The binder covers a broad, mostly helical surface of a beta-lactamase from Acinetobacter bereziniae, where aromatic and aliphatic side chains lie among polar and charged ones. It is a 75-residue minibinder that meets this surface mainly with its second and third helices.

Target sequence: MKNLILLLSFLPLMAYAEVNNLDLEKIQAKIHSNPVFKNTLDQCPADQKLSDGIKTTKTYFKKQQSCQNNIKSCYAKCLDKDGYACYFTALELQSANYKIDAEKLFQKGCEAGVPTACTNRASGIEFYAQQGLSIQQNQCITKAFKQTCDMNDPWGCTMYASKLISGIEPQIDYQKALKILNKSCQLAQDHPACIQSIELKQYILNTMKKK

Starting design: MKVSEERKREIARRYSEKLAEVREEYPGIDEELVRLFPRLISEALTSPDFDVDQQRHMEYMLVSFMRRVREKNRR

Predicted structure:
Amino acid sequence: MKNLILLLSFLPLMAYAEVNNLDLEKIQAKIHSNPVFKNTLDQCPADQKLSDGIKTTKTYFKKQQSCQNNIKSCYAKCLDKDGYACYFTALELQSANYKIDAEKLFQKGCEAGVPTACTNRASGIEFYAQQGLSIQQNQCITKAFKQTCDMNDPWGCTMYASKLISGIEPQIDYQKALKILNKSCQLAQDHPACIQSIELKQYILNTMKKK
Amino acid sequence: MKVSEERKREIARRYSEKLAEVREEYPGIDEELVRLFPRLISEALTSPDFDVDQQRHMEYMLVSFMRRVREKNRR
């Protein structure tokens, strides 16, 4: 029995509790009927007053676990303008396939100053665009990624560089993209955004060799 | 939130199918771009921290690049 207790205390930091699907179903129904979300998806996630990004995995997972342990309370905190409560509730909605409701909460988290919520909303605008993106939408998305990167969101930096190297312009500023990708890793070396930035850097370097 | 091994295999399959379509439609596509996305998927699938945000951003980068390829080759 002592050895089983010690083994449990050495399990990974990130033991996620499964969120009750009935609670998520009730939350998404409330989002559908709440007029505060009526025009939420029409808003651009750029030009928000952003807080500093979360750089440590410990702080991130501690906030996530707190939300998962009581998702109803987390949603209530989101309605009270707790931006991280919005962001983590949105992640649970997304995982349960309530994708549109997740986008609404990413936007609300963004408006409350959470950089990673703005990054997620900006990427969602691009992903869900069935008819392509207008010039204005492309400018909004690019600006949002730049601004979240400036506020030290590692995903903001990776997505900004990705947008630049997939860009419309005839000349791609590869040196600028490399600097931005380096920042993603400097912010958080073990973060998944850095892992993807390493692959994007390799792509850029190989492309530059070919000329 | 962790992504199941079955879901990871499905993502890899969908991506491989989409990449094959792009290569067939655009035979002159940059092979470094073609190699980028399997490497991104391989890194994600082997990561102990692969999660819903990583899946989201990986899939969204793919869509962005495919739109750019289509736009550049429209003529």

All structures and outcomes here are computed from modelled interfaces, not measured. Each round mutates the running best, initially the starting design, and is compared with it. Mutated residues belong to the binder, and the partners they touch belong to the target.

Round 1 makes p.Glu71Arg, at a third-helix position with no steady target contact. The complex is predicted to bind far less tightly than the running best. The model cannot place the variant with confidence. Charge reversal may be responsible, but the contacts offer no explanation.

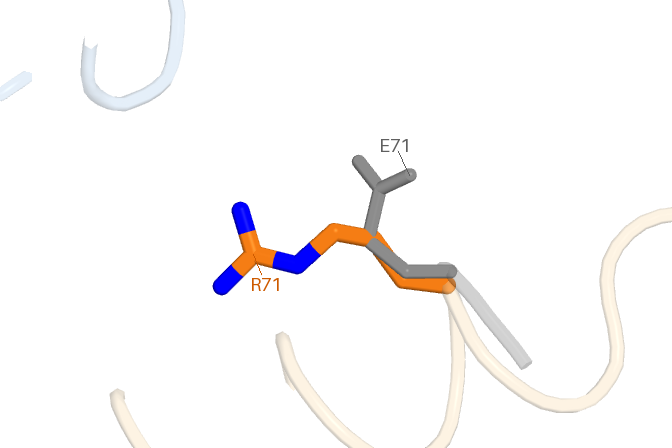
Close-up of p.Glu71Arg laid onto the earlier pose, with the old side chain gray, the new one orange and no target residue (blue in these close-ups) near enough to draw. Dashes in these pictures mark polar contacts in a single prediction; only those that persist from model to model count as bonds in the text.

Round 2 combines p.Arg39Ala + p.Gln54Trp + p.Tyr60Phe + p.Met61Phe. Arg39 forms a salt bridge with Glu199, and Gln54 rests against Trp155 and Pro192. Tyr60 covers Ser123, Gly124 and Phe127, while Met61 sits among Met159, Ser162, Gln196 and Leu200. In silico, affinity falls steeply. No reliable pose emerges, and the loss cannot be pinned on any one mutation.

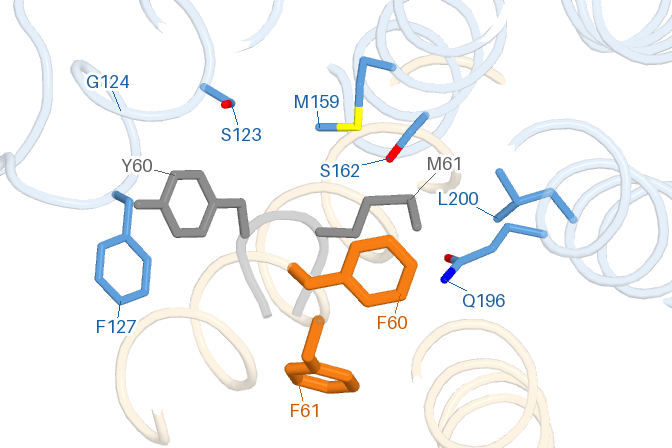
The p.Tyr60Phe + p.Met61Phe mutations laid onto the earlier pose, with target Ser123, Phe127, Met159 and Leu200.

Round 3 tries p.Met58Leu in the third helix, where methionine only grazes Gln196. Predicted binding is better than that of the running best, and the mutation is carried forward. Leucine makes the same faint contact, so the interface does not explain the gain.

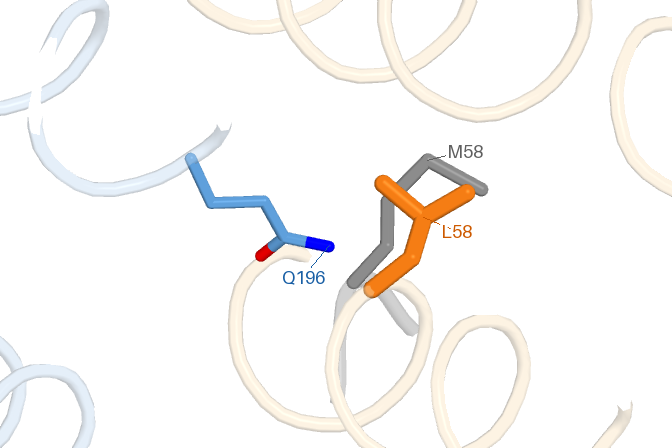
The p.Met58Leu site with target Gln196.

Round 4 takes p.Gln54Trp alone, replacing the glutamine that lies against Trp155 and Pro192. In this model, the binder becomes far better at binding, and the tryptophan is kept. It retains both partners and reaches Ile195 and Gln196, although binder Arg67 loses a hydrogen bond to the backbone of Ala129. The broad indole ring probably covers this largely nonpolar patch more fully than glutamine can. Round 2 included the same mutation, a reminder that a combination can hide a useful change.

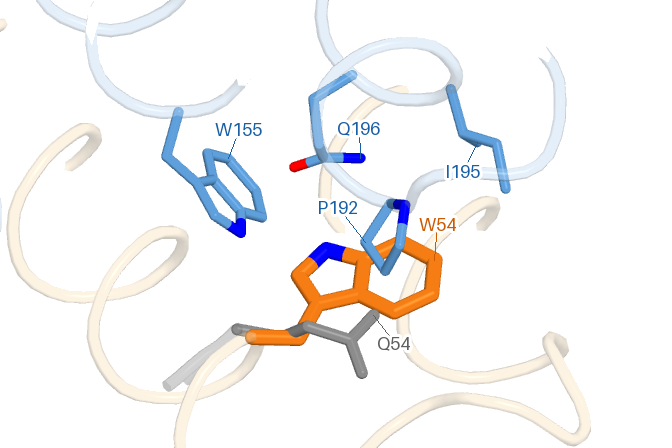
The p.Gln54Trp site with target Trp155, Pro192, Ile195 and Gln196.

Round 5 brings p.Glu32Trp + p.Leu33Asn + p.Leu40His + p.Glu59Met. Glu32 touches Tyr203, hydrogen-bonds to Asn206 and pairs with Lys210. Leu33 also meets Tyr203, Leu40 lies against Gln196 and Glu199, and Glu59 brushes Phe127. Honestly, the prediction looks like a big step backward, with no dependable pose. Losing a salt bridge while making two leucine positions polar may undermine the second helix's packing.

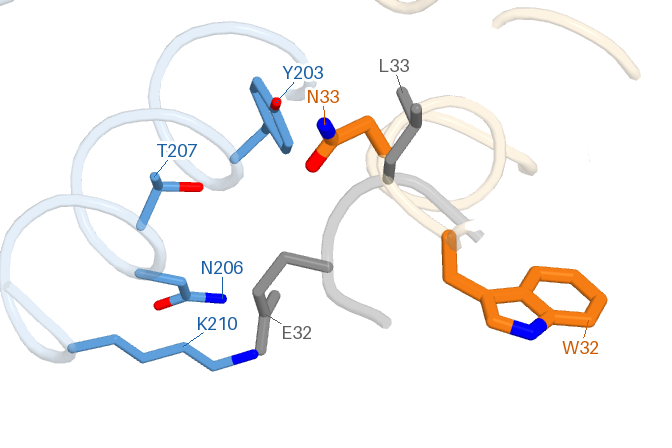
The p.Glu32Trp + p.Leu33Asn mutations laid onto the earlier pose, with target Tyr203, Asn206, Thr207 and Lys210.

Round 6 applies p.Asp53Glu + p.Tyr60Ala + p.Val63Thr + p.Arg68Thr along the third helix. Asp53 hydrogen-bonds to Tyr87 and Asn120, Tyr60 spans Ser123, Gly124, Phe127 and Tyr128, and Val63 leans on Phe127. Arg68 pairs with Glu126 and bonds to Ser162 and Ser166, but sits near the positive Lys163. The modelled complex binds more tightly than the running best, so all four mutations go forward.

Glu53 keeps both hydrogen bonds, Ala60 fits against Ser123 and Glu126, Thr63 makes only light contact, and Thr68 bonds to the backbone of Ser166. Less bulk and less charge repulsion may let the helix settle closer, but no mutation can be credited individually.

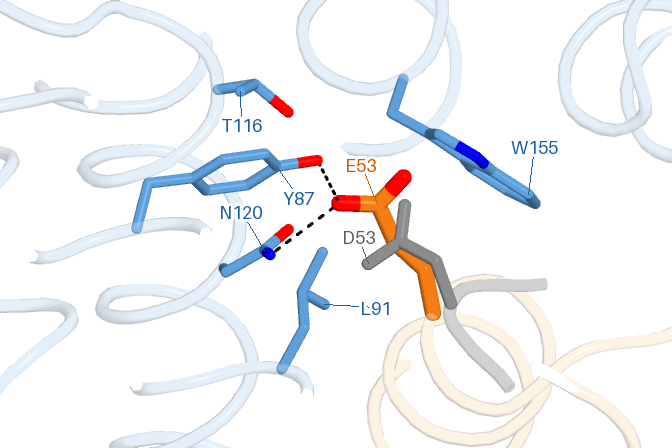
The p.Asp53Glu site with target Tyr87, Leu91, Thr116, Asn120 and Trp155.

Round 7 tests p.Asn73Ala near the binder's C-terminus, where asparagine has no lasting partner. Computed affinity is on par with the running best, which stays. Alanine is equally detached, which likely explains the indifference, although binder Ser64 loses its hydrogen bond to Glu126.

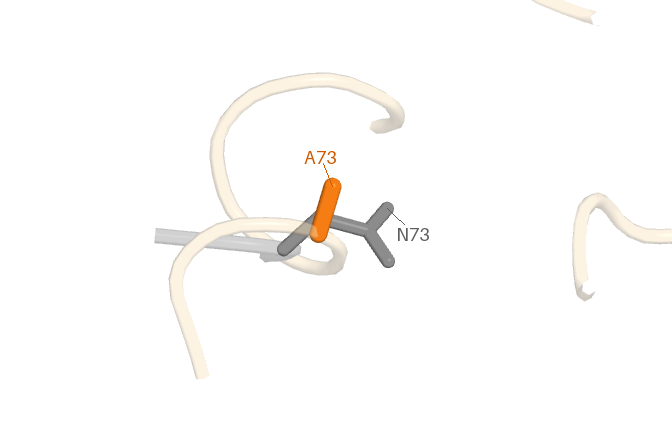
The p.Asn73Ala site, with no target residue near enough to draw.

Round 8 introduces p.Ala60Asn, where alanine meets Ser123 and Glu126. Predicted binding is about the same, and alanine stays. Asparagine adds a hydrogen bond to Ser123 and reaches Met159, while other contacts come and go. The new bond may only repay the cost of stripping water from the amide.

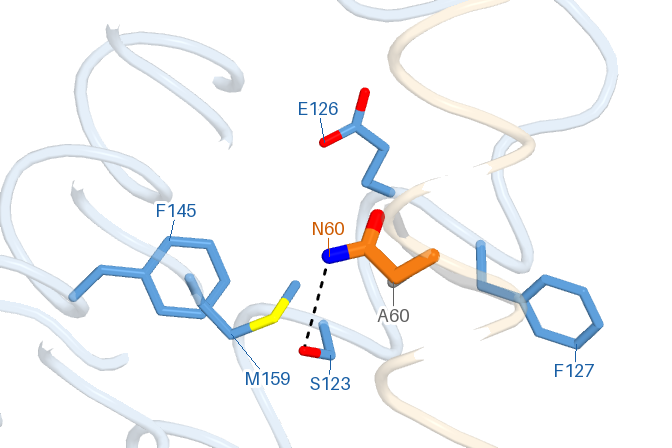
The p.Ala60Asn site with target Ser123, Glu126, Phe127 and Met159.

Round 9 makes p.Leu33Ile, at the second-helix leucine resting on Tyr203. In this model, the binder appears no better or worse, so leucine remains. Isoleucine touches the same ring, presumably offering an equivalent nonpolar surface.

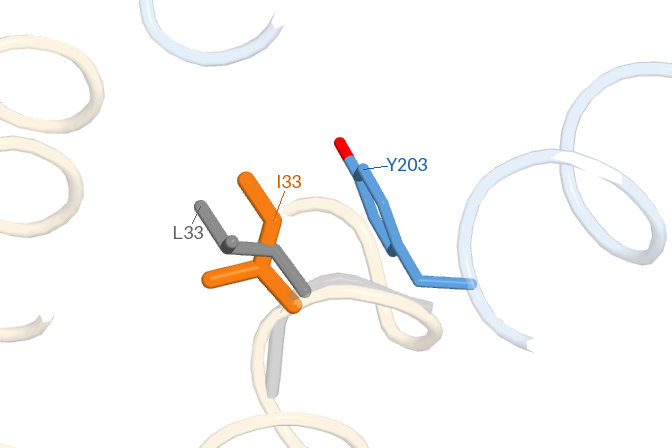
The p.Leu33Ile site with target Tyr203.

Round 10 tries p.Ser64Leu, replacing a serine hydrogen-bonded to Glu126, Lys163 and Ser166. Honestly, the modelled mutant looks like a wash, and it is not kept. Leucine lies against those three residues and Ser162, so added packing may offset the lost hydrogen bonds.

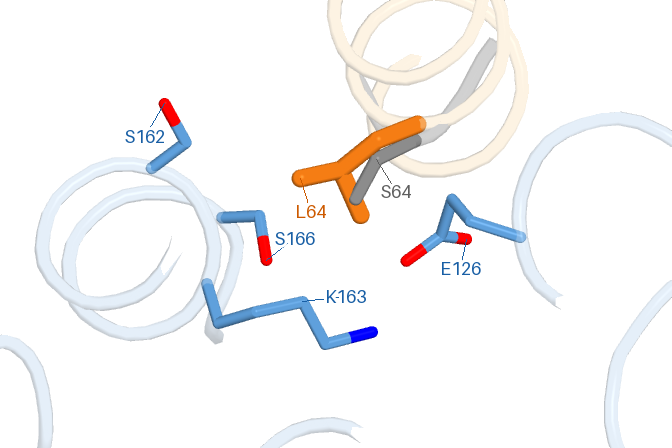
The p.Ser64Leu site with target Glu126, Ser162, Lys163 and Ser166.

Round 11 makes p.Glu32Asp, shortening the acid that engages Tyr203, Asn206 and Lys210. The complex is expected to bind about as tightly as the running best, which stands. Aspartate lets go of Asn206 but keeps Tyr203 and the Lys210 salt bridge, suggesting that the Asn206 bond is dispensable.

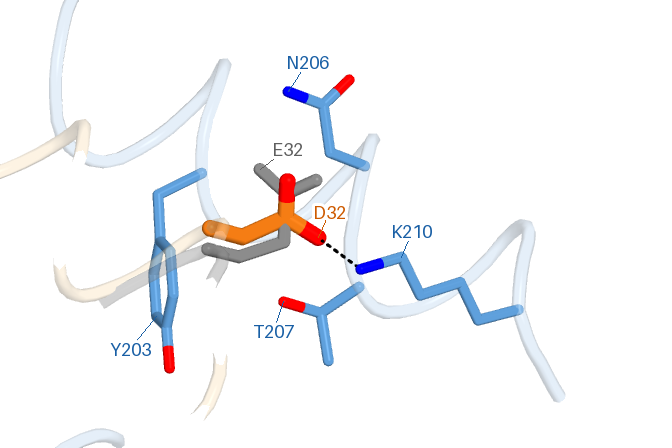
The p.Glu32Asp site with target Tyr203, Asn206, Thr207 and Lys210.

Round 12 isolates p.Arg39Ala, removing the arginine paired with Glu199. In silico, affinity holds level, and arginine is retained. Alanine hardly reaches Glu199, so the salt bridge seems to contribute little, perhaps because water competes for both charges.

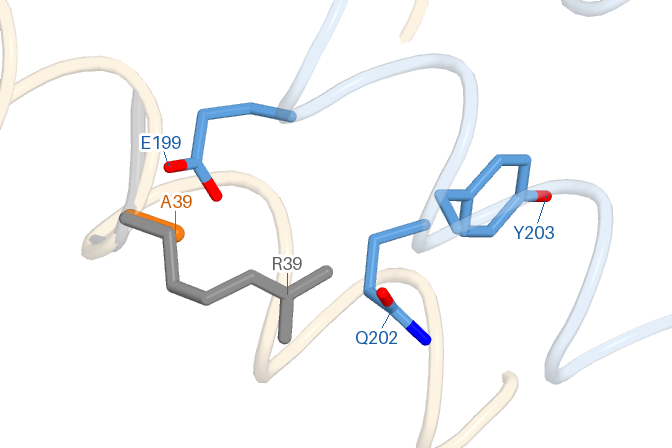
The p.Arg39Ala site with target Glu199, Gln202 and Tyr203.

Round 13 tests p.Arg56Glu in the third helix. The arginine pairs with Glu103, hydrogen-bonds to Gln94 and the backbone of Asn120, and lies against Phe106 and Ser123. Predicted binding is far worse than that of the running best, and the model finds no convincing placement. Glutamate would bring negative charge toward Glu103 and could not donate arginine's hydrogen bonds, which plausibly disrupts the whole network.

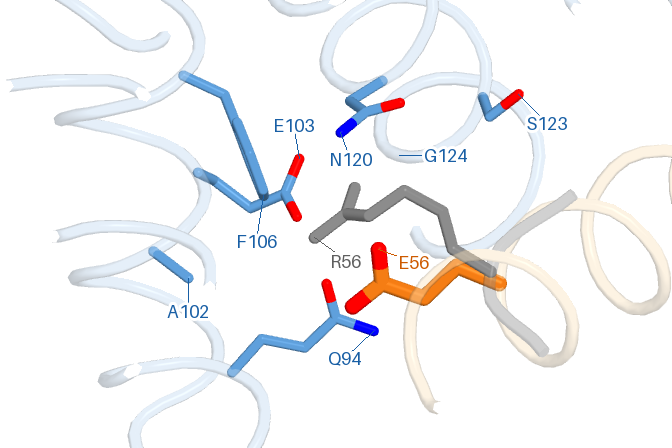
The p.Arg56Glu mutation laid onto the earlier pose, with target Gln94, Glu103, Phe106 and Asn120.

Round 14 makes p.Lys18Gln in the first helix, where lysine has no consistent target contact. In this model, binding is essentially unchanged, and lysine stays. Glutamine finds no partner either, as fits a position outside the interface.

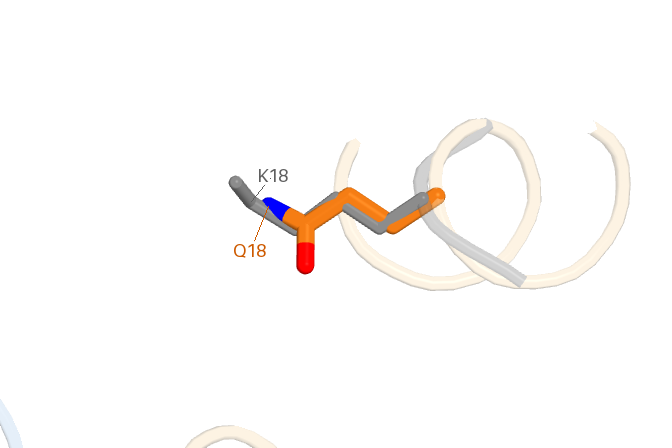
The p.Lys18Gln site, with no target residue near enough to draw.

Round 15 tries p.Leu33Phe, again at the leucine against Tyr203. Honestly, the computed result looks like a draw, leaving the running best in place. Phenylalanine only skims the tyrosine. Together with the isoleucine result, this suggests that close packing here matters little.

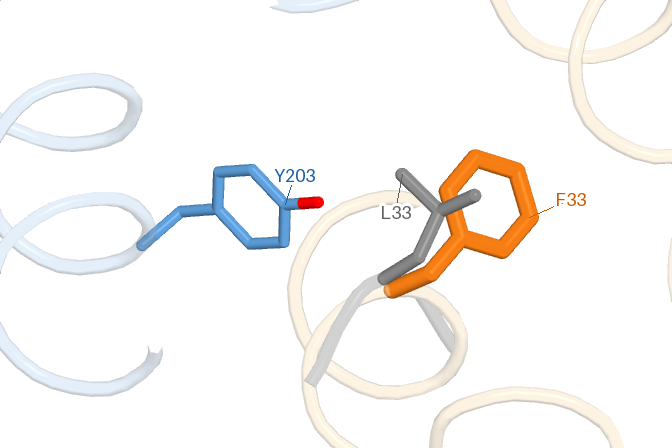
The p.Leu33Phe site with target Tyr203.

Round 16 combines p.Met1Trp + p.Tyr15Trp + p.Asp30Tyr + p.Leu33Val. Met1 lies on Leu91, Glu92 and Ser95, and Tyr15 brushes Phe127. The loop residue Asp30 bonds to Tyr203 and pairs with Lys210, while Leu33 meets Tyr203. The complex is predicted to bind far less tightly, and its arrangement is uncertain. The larger rings may crowd the interface or disturb the binder's fold, but their effects cannot be separated.

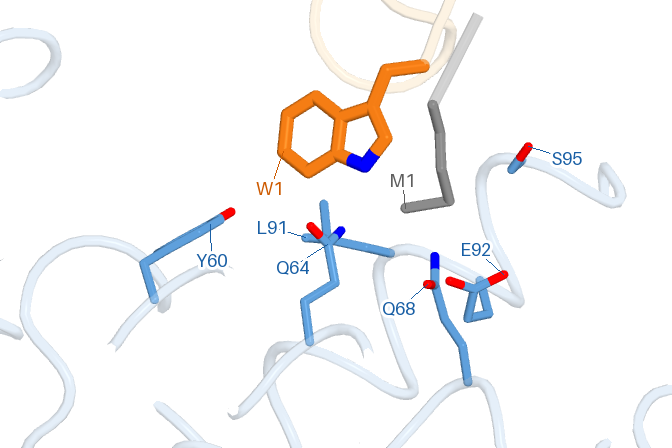
The p.Met1Trp mutation laid onto the earlier pose, with target Gln64, Gln68, Leu91, Glu92 and Ser95.

Round 17 brings p.Arg39Ser + p.Glu43Arg + p.Met61Tyr + p.Thr68Arg. Arg39 pairs with Glu199, and Glu43 touches Ile195 and the like-charged Glu199. Met61 nestles among Met159, Ser162 and Gln196, and Thr68 holds Ser166. In silico, affinity drops sharply, with no trustworthy pose. As in round 2, a rigid ring replaces the flexible Met61, making a poor fit there a plausible but unproven cause.

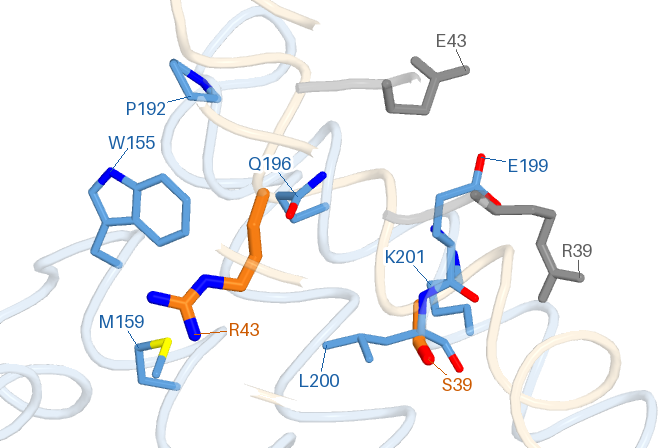
The p.Arg39Ser + p.Glu43Arg mutations laid onto the earlier pose, with target Pro192, Gln196, Glu199 and Leu200.

Round 18 makes p.His57Trp. This third-helix histidine lies against Thr119, Trp155 and Met159 and hydrogen-bonds to Asn120 and Ser123. Predicted binding is worse than that of the running best, so histidine stays. Tryptophan touches the same residues but forms neither hydrogen bond, and binder Arg56 loses its packing against Phe106 and Asn120. The site seems to suit a compact polar ring.

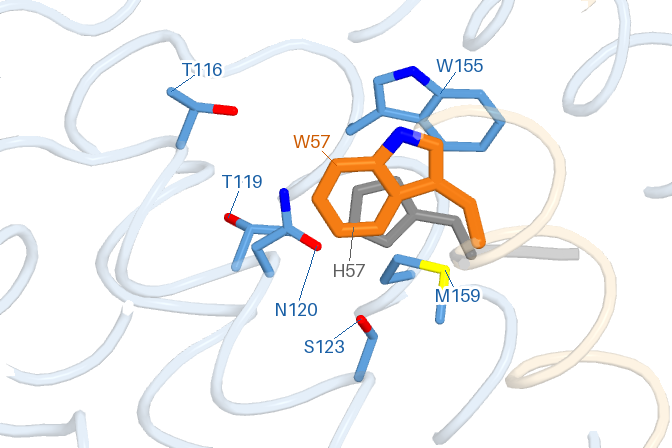
The p.His57Trp site with target Thr119, Asn120, Ser123, Trp155 and Met159.

The overall best is the round 6 design, carrying p.Asp53Glu + p.Gln54Trp + p.Met58Leu + p.Tyr60Ala + p.Val63Thr + p.Arg68Thr. It has a confidently modelled interface and is predicted to bind far better than the starting design.

Final design: MKVSEERKREIARRYSEKLAEVREEYPGIDEELVRLFPRLISEALTSPDFDVEWQRHLEAMLTSFMRTVREKNRR

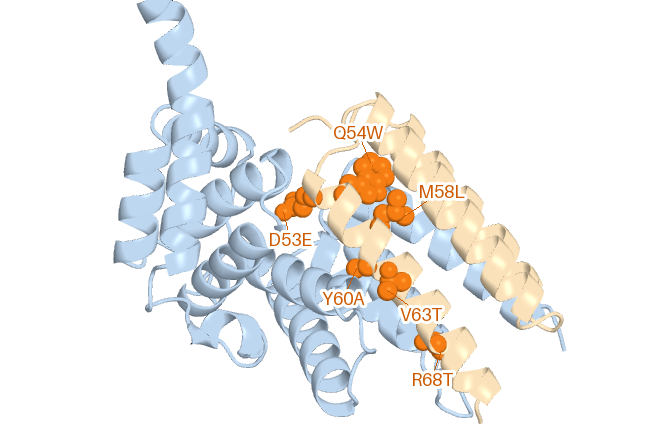
The whole final complex, with the target pale blue, the binder pale orange and the side chains that differ from the start as orange spheres.

Against this target, the predictions favor an interface centered on the binder's third helix. They call for a large aromatic at position 54 over target Trp155, Pro192 and Ile195, arginine at 56 facing target Glu103, and histidine at 57 bonding to target Asn120 and Ser123. Leucine is preferred to methionine at 58, for unclear reasons. An acid at 53 with small residues at 60, 63 and 68 is supported only as a set.

The binder's second helix, along target Glu199, Tyr203 and Lys210, appears more forgiving: either acid serves at 32, several hydrophobes at 33, and even alanine at 39. The predictions argue against an acid at 56, tryptophan at 57 and, in the starting design at least, arginine at 71. More tentatively, they discourage aromatic rings at 61 and combinations that strip away the acids facing target Lys210.